The surface this antibody covers is part hydrophobic, part polar. A patch of aromatic and aliphatic side chains lies beside a loop rich in charges and exposed backbone, with a short strand along the edge. It belongs to the PpiC domain of a probable parvulin-type peptidyl-prolyl cis-trans isomerase from Bordetella pertussis.

The target: KMEYKVRHILVEDEKTANDLLAQVKSNKNKFDDLAKKNSKDPGSAERGGDLGWAPATNYVQPFAEAVTKLKKGQLVDKPVQTQFGWHVIQVDD

The starting antibody Fv: VH: EVTLKESGPALVKPTQTLTLTCTFSGFSLNDFLVEVGWIRQPPGKALEWLANIYLSDGKSYNPSLKNRLTISKDTSKNQVVLTMTNMDPVDTATYYCARILIGPIDVWGQGTMVTVSS VL: DIQMTQSPSSLSASVGDRVTITCLASEDINKDLAWYQQKPGKAPKLLIYAASKLESGVPSRFSGSGSGTDYTLTISSLQPEDFATYYCQQYRKYPFTFGGGTKVEIK

In silico complex, binder last:
Amino acid sequence: KMEYKVRHILVEDEKTANDLLAQVKSNKNKFDDLAKKNSKDPGSAERGGDLGWAPATNYVQPFAEAVTKLKKGQLVDKPVQTQFGWHVIQVDD
Amino acid sequence: EVTLKESGPALVKPTQTLTLTCTFSGFSLNDFLVEVGWIRQPPGKALEWLANIYLSDGKSYNPSLKNRLTISKDTSKNQVVLTMTNMDPVDTATYYCARILIGPIDVWGQGTMVTVSS
Amino acid sequence: DIQMTQSPSSLSASVGDRVTITCLASEDINKDLAWYQQKPGKAPKLLIYAASKLESGVPSRFSGSGSGTDYTLTISSLQPEDFATYYCQQYRKYPFTFGGGTKVEIK
């Protein structure tokens, strides 16, 4: 069963998600601080957005679909919308 | 329907370790962004958050109590367990387990009263 | 830690009154705020999340507002079943913290 190590930043609106994605694209080292400052998911925000290891079946479909298309170390091209808001997603492994 | 139920001793002596089990149904700790946590309320007083456990065994503790608290899960049994060491009469409270979804507590257990006395 | 200061600690009101309860956070919590209702001997019940969003099944006479550090719960026309204690809670960051509560009593 394939597991992914994933981090994310969750925000309420697409404009904010796009701004954060642009900042991470310019410098991936900013992801942790941006998650701590901006993410609406308080559990992962404290850990720089880290969701830990999980199979894709643990994620809601739009999030899972995005994760399965990413390679190790890869960041999404566009924010992903779920019922919870807009996600900036990176697969760490 | 989502439900949570606390179980454990009603009476604990000072210095003993309290173990509380939350048994829940209608959801899984593997569900996306779902957390289970513990909150307590001393008689007639305000609510105090204790600990959360969530996706991939992430854990957070109230720092004022973190050396005394351990939270764990058994996903196959739909259970979350809280242990609290070195109990004192000031820890007398109703203890709630609860489901947290992206911050707010959306479902509470009925609570269990724990009295700490000799 | 983020401190939540809730006021008043109690109030007396009549059925039909407009009731306002305030909650002040010690730092900006960016609308990561919930309101709970608790009746004696019962667990709390979620009313409002994200400062202003009404939880499913909660009567529309309840509303929330605010931003930054200042938040308000309003009951537009108090009903007999609304006599209870109300708590605010921030979920911006750990540790999650609650206000001290506001007891709403019959006048």

All structures and binding outcomes here are computed predictions, with nothing measured in the lab. HC and LC mark the binder's heavy and light chains, numbered sequentially rather than by an antibody scheme, and residues without a chain label are the target's. Each variant is built on, and compared with, the best design so far, called the baseline.

What happens when HC S56T and LC D32E each add a carbon to a polar side chain? HC S56 hydrogen-bonds to the backbone of L51 and W53, and LC D32 forms a salt bridge with K40.

Result: The variant is a poorer predicted binder. LC E32 keeps the salt bridge, but HC T56 loses the backbone bonds and only grazes L51. Its branched side chain may fit badly against the strand, though neither replacement is tested alone.

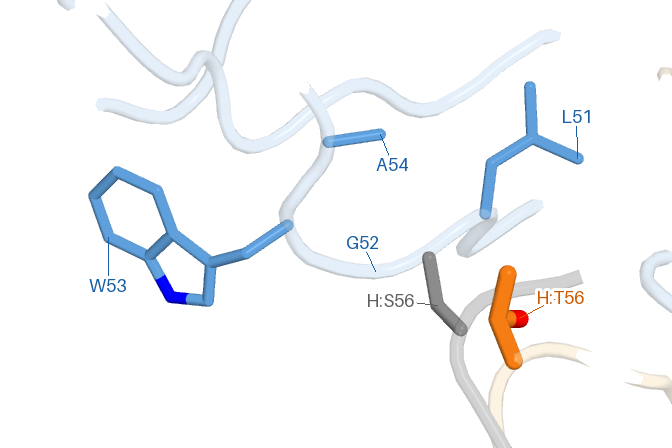
HC S56T beside target L51, G52 and W53, with the old side chain in gray, the new one in orange and target residues in blue. Each close-up shows one of several predicted models, with close polar atoms joined by dashes; the text counts only contacts that most of the models share.

How does the design respond to HC N30S with HC L101I? HC N30 just brushes N58, while HC L101, in CDR-H3, rests against F84.

Result: Predicted binding is about the same, and the baseline stays. Both new residues keep their predecessors' contacts. HC S56 loses its bond to W53, which suggests that this particular bond is dispensable.

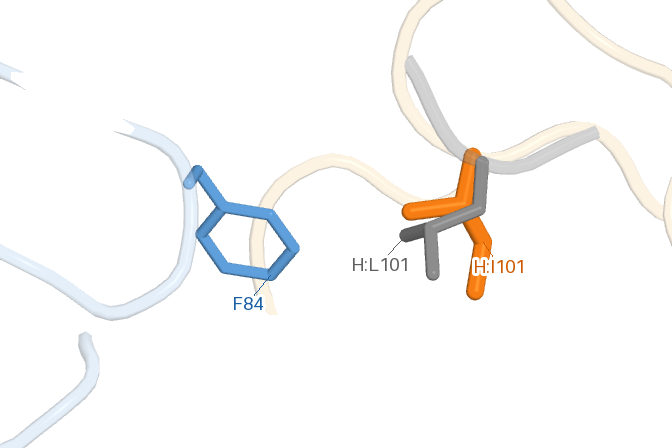
HC L101I next to target F84.

What about reversing a charge with HC E35K and adding a ring with HC L101F? HC E35 sits near D41, another negative residue, and HC L101 touches F84.

Result: This is a poorer predicted binder. HC K35 makes no salt bridge and only skims P42, while HC F101 reaches Q83 as well as F84. CDR-H1 gains some contacts, but HC F32 loses H87 and HC L33 loses H8, so the larger side chains may unsettle their neighbors.

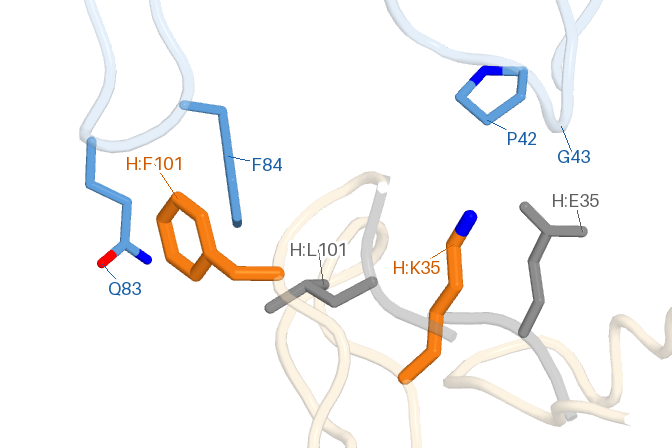
HC L101F and HC E35K with target P42, G43, Q83 and F84.

Where does HC F32E with HC L101I lead? HC F32, in CDR-H1, nestles among Y59, V60, F63, F84 and H87, and HC L101 also meets F84.

Result: The pair gives a much poorer predicted binder, with no reliable placement on the target. HC L101I is tolerated in an earlier pairing, so suspicion falls on putting a charge into a largely hydrophobic pocket.

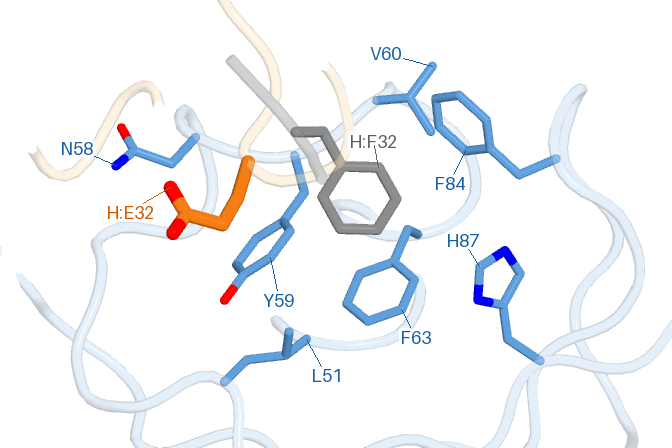
HC F32E with target Y59, V60, F63, F84 and H87.

What comes of HC D31N and HC I102V? HC D31 has only a glancing contact with N58, and HC I102 lies against L10 and F84.

Result: The variant is a comparable predicted binder and is not kept. HC N31 has no lasting contact, and the shorter HC V102 holds F84 but gives up L10. LC D32 settles against K40, which might offset that loss.

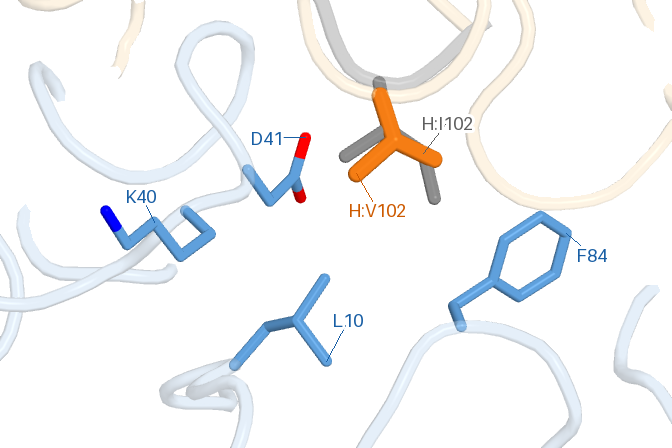
HC I102V near target L10 and F84.

How do the aromatic replacements HC L55Y and HC I102W fare? HC L55, in CDR-H2, touches L51, while HC I102 contacts L10 and F84.

Result: They make a much poorer predicted binder, and its position on the target is too uncertain to read contacts from. One or both rings may be too bulky for the available space.

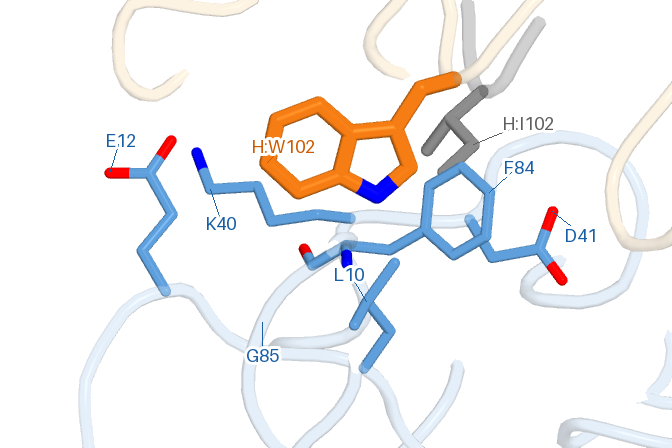
HC I102W with target L10, K40, D41 and F84.

What follows from HC L33Q together with HC S56H? HC L33 sits against H8 and F84, and HC S56 bonds to the backbone of L51 and W53.

Result: Despite some new hydrogen bonds, this variant is a much poorer predicted binder. HC Q33 leaves H8 and F84 to bond with D41, and HC H56 leans on L51 without the backbone bonds. The new polar contacts probably cannot repay the combined losses.

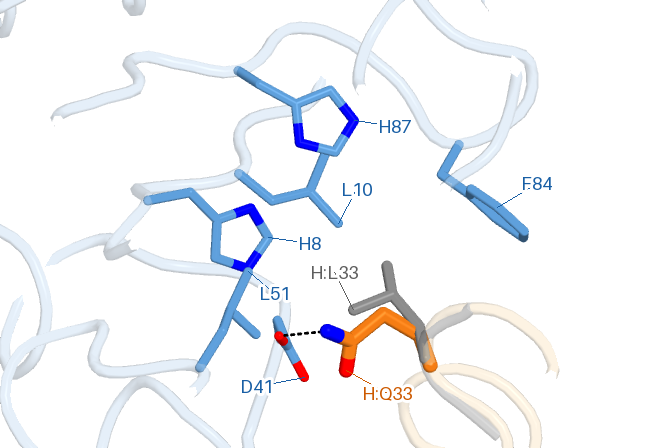
HC L33Q among target H8, D41 and F84.

What if HC F32Q is paired with LC N30T? HC F32 occupies the pocket lined by Y59, V60, F63, F84 and H87, and the backbone of LC N30 hydrogen-bonds to K40.

Result: The design becomes a much poorer predicted binder. LC T30 keeps the backbone bond and adds a side-chain bond to K40. HC Q32 contacts N58 and Y59 but loses the rest of the pocket. Both variants with a polar residue here do badly, suggesting that the pocket needs a hydrophobic occupant.

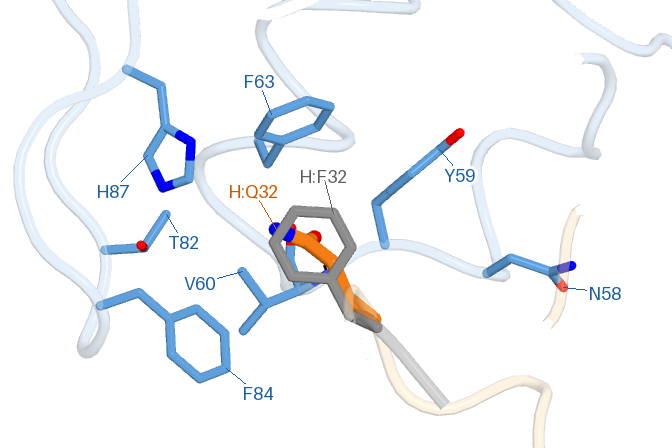
HC F32Q with target N58, Y59, V60, F63, F84 and H87.

What do HC K59H and LC D32W do? HC K59 only just reaches R47, whereas LC D32 pairs its charge with K40.

Result: A much poorer predicted binder emerges. HC H59 makes no stable contact, and LC W32 lies along N38, S39 and K40. The salt bridge is gone, as are bonds from LC N30 to K40, LC R92 to S39 and HC S56 to W53. The ring plausibly disrupts the polar network around K40.

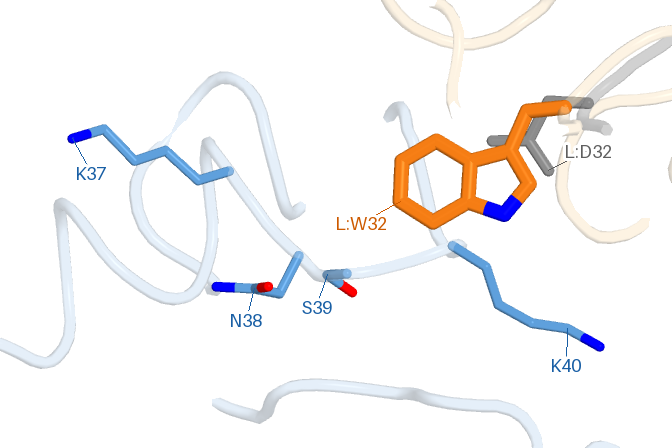
LC D32W alongside target N38, S39 and K40.

How does LC K53H combine with LC F96P? LC K53 grazes E12, and LC F96, in CDR-L3, rests on P42.

Result: Together they yield a poorer predicted binder. Neither new residue keeps a steady hold on the target, and HC S56 loses its bond to W53. Aromatic rings stack well on proline, so uncovering P42 may be part of the cost.

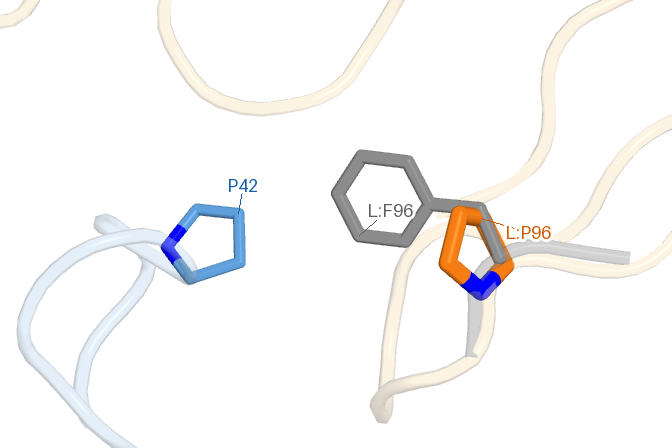
LC F96P beside target P42.

What is the effect of HC L101V and HC I102K, side by side in CDR-H3? Both original residues touch F84, and HC I102 also meets L10.

Result: This variant is a poorer predicted binder. HC K102 still contacts L10 and F84 and even bonds to the F84 backbone, but HC V101 scarcely reaches F84, and HC L33 trades H8 for D41. Looser packing or a charge on the hydrophobic patch could be responsible.

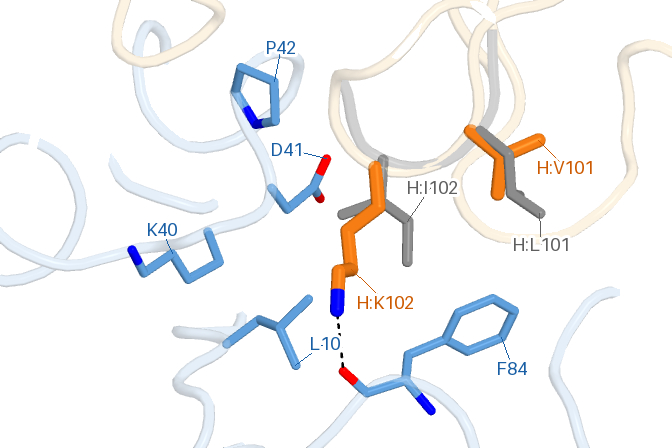
HC I102K and HC L101V with target L10, D41 and F84.

What about HC L33A with LC R92L? HC L33 contacts H8 and F84, while LC R92 donates hydrogen bonds to the backbone of K36 and S39.

Result: It is a much poorer predicted binder, and no dependable bound arrangement appears. Alanine has little surface to offer H8 and F84, and a leucine side chain cannot donate hydrogen bonds. Either loss might explain the drop.

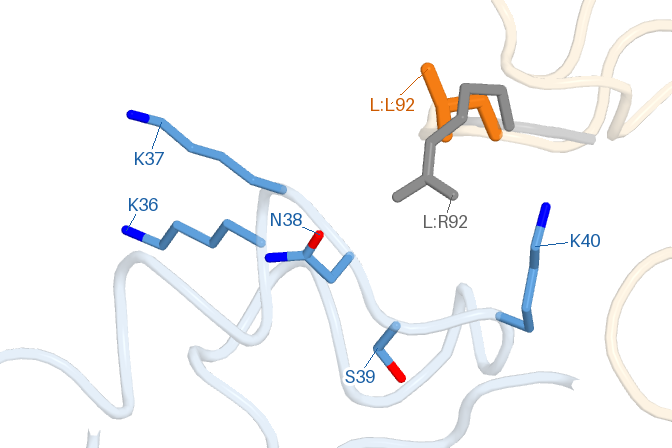
LC R92L with target K36, K37 and S39.

How do HC G58F and LC Y94F play out? HC G58, which has no side chain, makes slight contact with R47. LC Y94 lies over P42, G43 and E46.

Result: The variant is a better predicted binder, and both replacements enter the baseline. HC F58 spreads across R47, D50, L51 and G52. LC F94 stays on P42 and bonds to E46 through its own backbone. The added surface at HC 58 is a plausible explanation, but the two replacements cannot be separated.

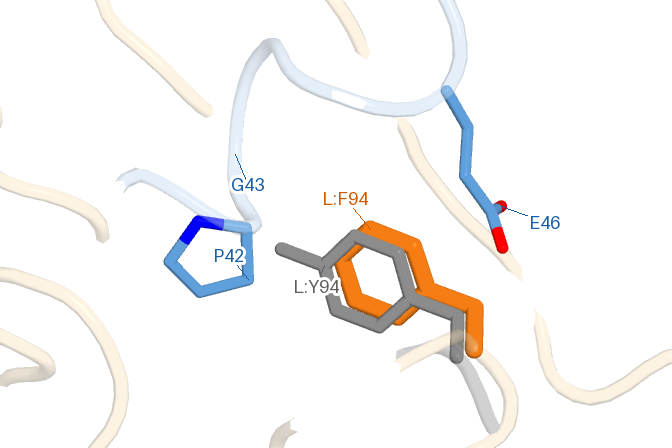
LC Y94F near target P42, G43 and E46.

What happens with HC Y54Q and HC I102L? In this baseline, HC Y54 hydrogen-bonds to D41 and touches G43, S44 and L51, while HC I102 sits on L10 and F84.

Result: This too is a better predicted binder, and both replacements are carried forward. HC Q54 bonds to R47 and the G43 backbone, and HC L102 keeps L10 and F84 while adding D41. HC N30 and HC L55 now engage N58, though HC S56 loses W53. The gain could reflect a better polar match to the loop, a better-shaped hydrophobic side chain, or both.

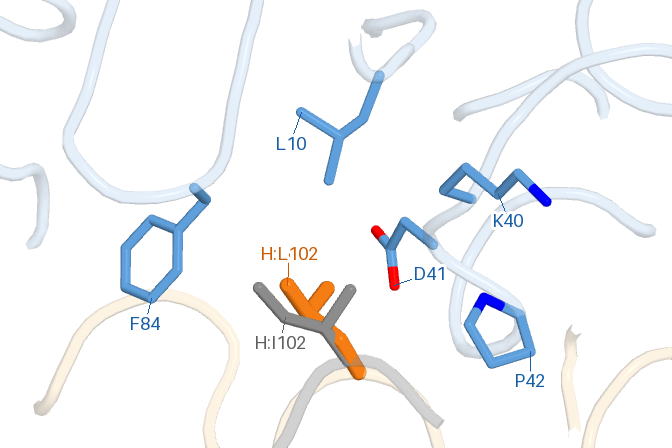
HC I102L among target L10, D41 and F84.

Where do HC Q54W and LC R92D take the design? HC Q54 bonds to G43 and R47, and LC R92 now bonds to the backbone of K36, K37 and S39.

Result: They produce a much poorer predicted binder. All of those bonds disappear, leaving HC W54 against L51 and LC D92 faintly touching P42. Backbone carbonyls at the end of a helix suit a positive hydrogen-bond donor, so aspartate is probably a poor match, although the tryptophan may contribute too.

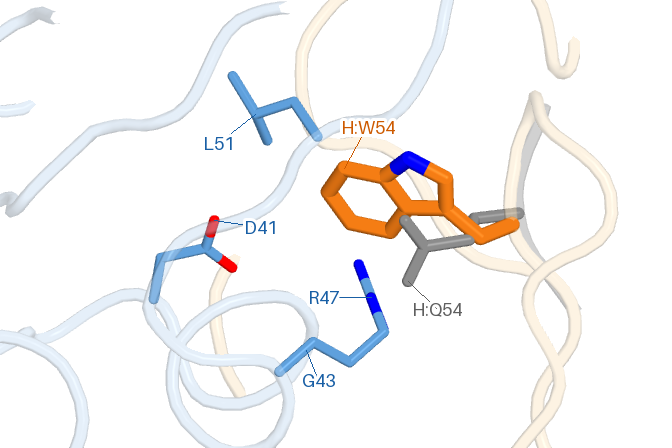
HC Q54W with target G43, R47 and L51.

What do HC L55W and LC K93R bring? HC L55 now rests against N58, and LC K93 brushes E46.

Result: Predicted binding hardly changes, so the baseline stands. HC W55 touches L51, N58 and Y59, while LC R93 remains marginal. The added contact may be canceled by losses elsewhere, as HC L33 leaves H8 and the bonds from HC N30 to N58 and HC S56 to L51 break.

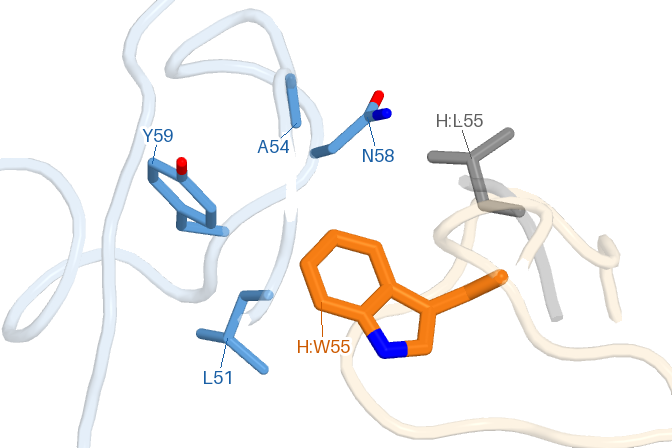
HC L55W beside target L51, N58 and Y59.

And what if LC K93R comes with HC E35A? LC K93 lies at the fringe of E46, and HC E35 is close to the like-charged D41.

Result: The combination is a poorer predicted binder. LC R93 still only skims E46, and HC A35 has no steady contact. HC Q54 loses R47, HC N30 its bond to N58, and HC L33 loses H8, although HC S56 regains W53. The glutamate may help position its neighbors, but its direct contacts do not explain the outcome.

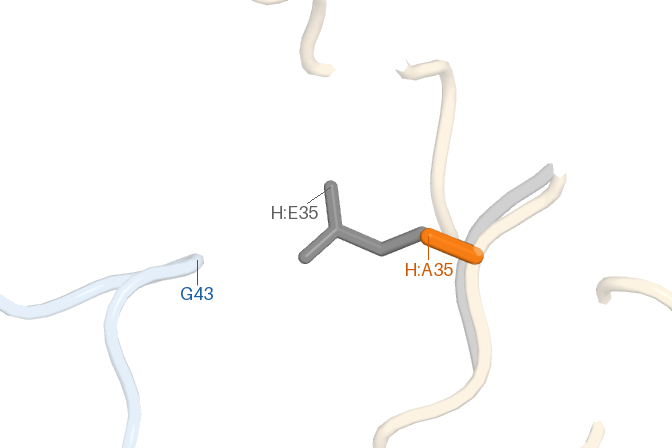
HC E35A near target G43.

How do two arginines, LC N30R and LC K93R, compare with the baseline? LC N30 bonds to K40 through its backbone, and LC K93 makes light contact with E46.

Result: The variant is a similar predicted binder and is not adopted. LC R30 keeps that bond, touches N38 and bonds to the K37 backbone, while LC R93 stays peripheral. The gains may be offset by the new positive charge near K40 and by LC R92 losing S39.

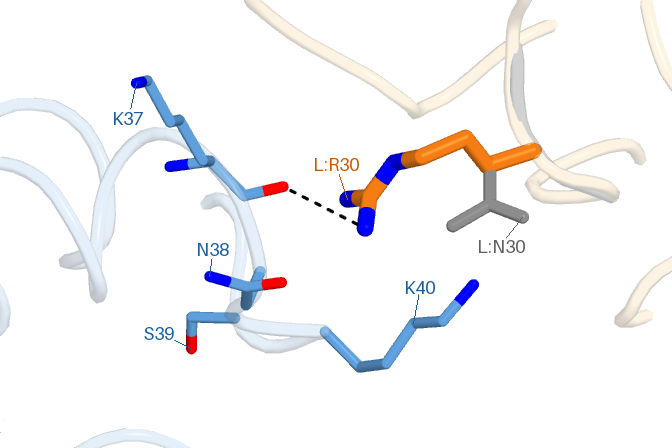
LC N30R alongside target K37, N38 and K40.

The best design overall carries HC Y54Q, HC G58F, HC I102L and LC Y94F, and it is a much better predicted binder than the starting antibody, with a confidently modeled interface.

Its sequence: VH: EVTLKESGPALVKPTQTLTLTCTFSGFSLNDFLVEVGWIRQPPGKALEWLANIQLSDFKSYNPSLKNRLTISKDTSKNQVVLTMTNMDPVDTATYYCARILLGPIDVWGQGTMVTVSS VL: DIQMTQSPSSLSASVGDRVTITCLASEDINKDLAWYQQKPGKAPKLLIYAASKLESGVPSRFSGSGSGTDYTLTISSLQPEDFATYYCQQYRKFPFTFGGGTKVEIK

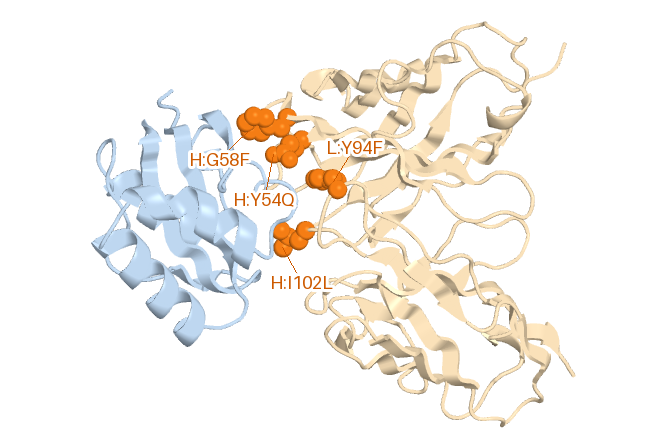
The whole final complex, with the target in pale blue, the binder in pale orange and the side chains that differ from the start as orange spheres.

Because the replacements come in pairs, what this target wants at any one position is an inference. On the hydrophobic patch, the predictions favor phenylalanine at HC 32 in the pocket, leucine at HC 33 against H8 and F84, and medium-sized aliphatic residues at HC 101 and HC 102 around F84 and L10. Along the strand, they favor a small hydrogen-bonding serine at HC 56 and an aromatic ring at HC 58.

Around the charged loop, they favor glutamine at HC 54 for G43 and R47, an acid at LC 32 for K40, arginine at LC 92 for the backbone at the helix end, and aromatic rings at LC 94 and LC 96 over P42 and G43. Glutamate at HC 35 appears worth keeping despite its nearness to D41. The predictions argue against polar residues at HC 32 or HC 33, against shrinking HC 33, and against tryptophan or lysine at HC 102. They also discourage trading the hydrogen bonds and salt bridge at HC 54, LC 92 and LC 32 for hydrophobic bulk.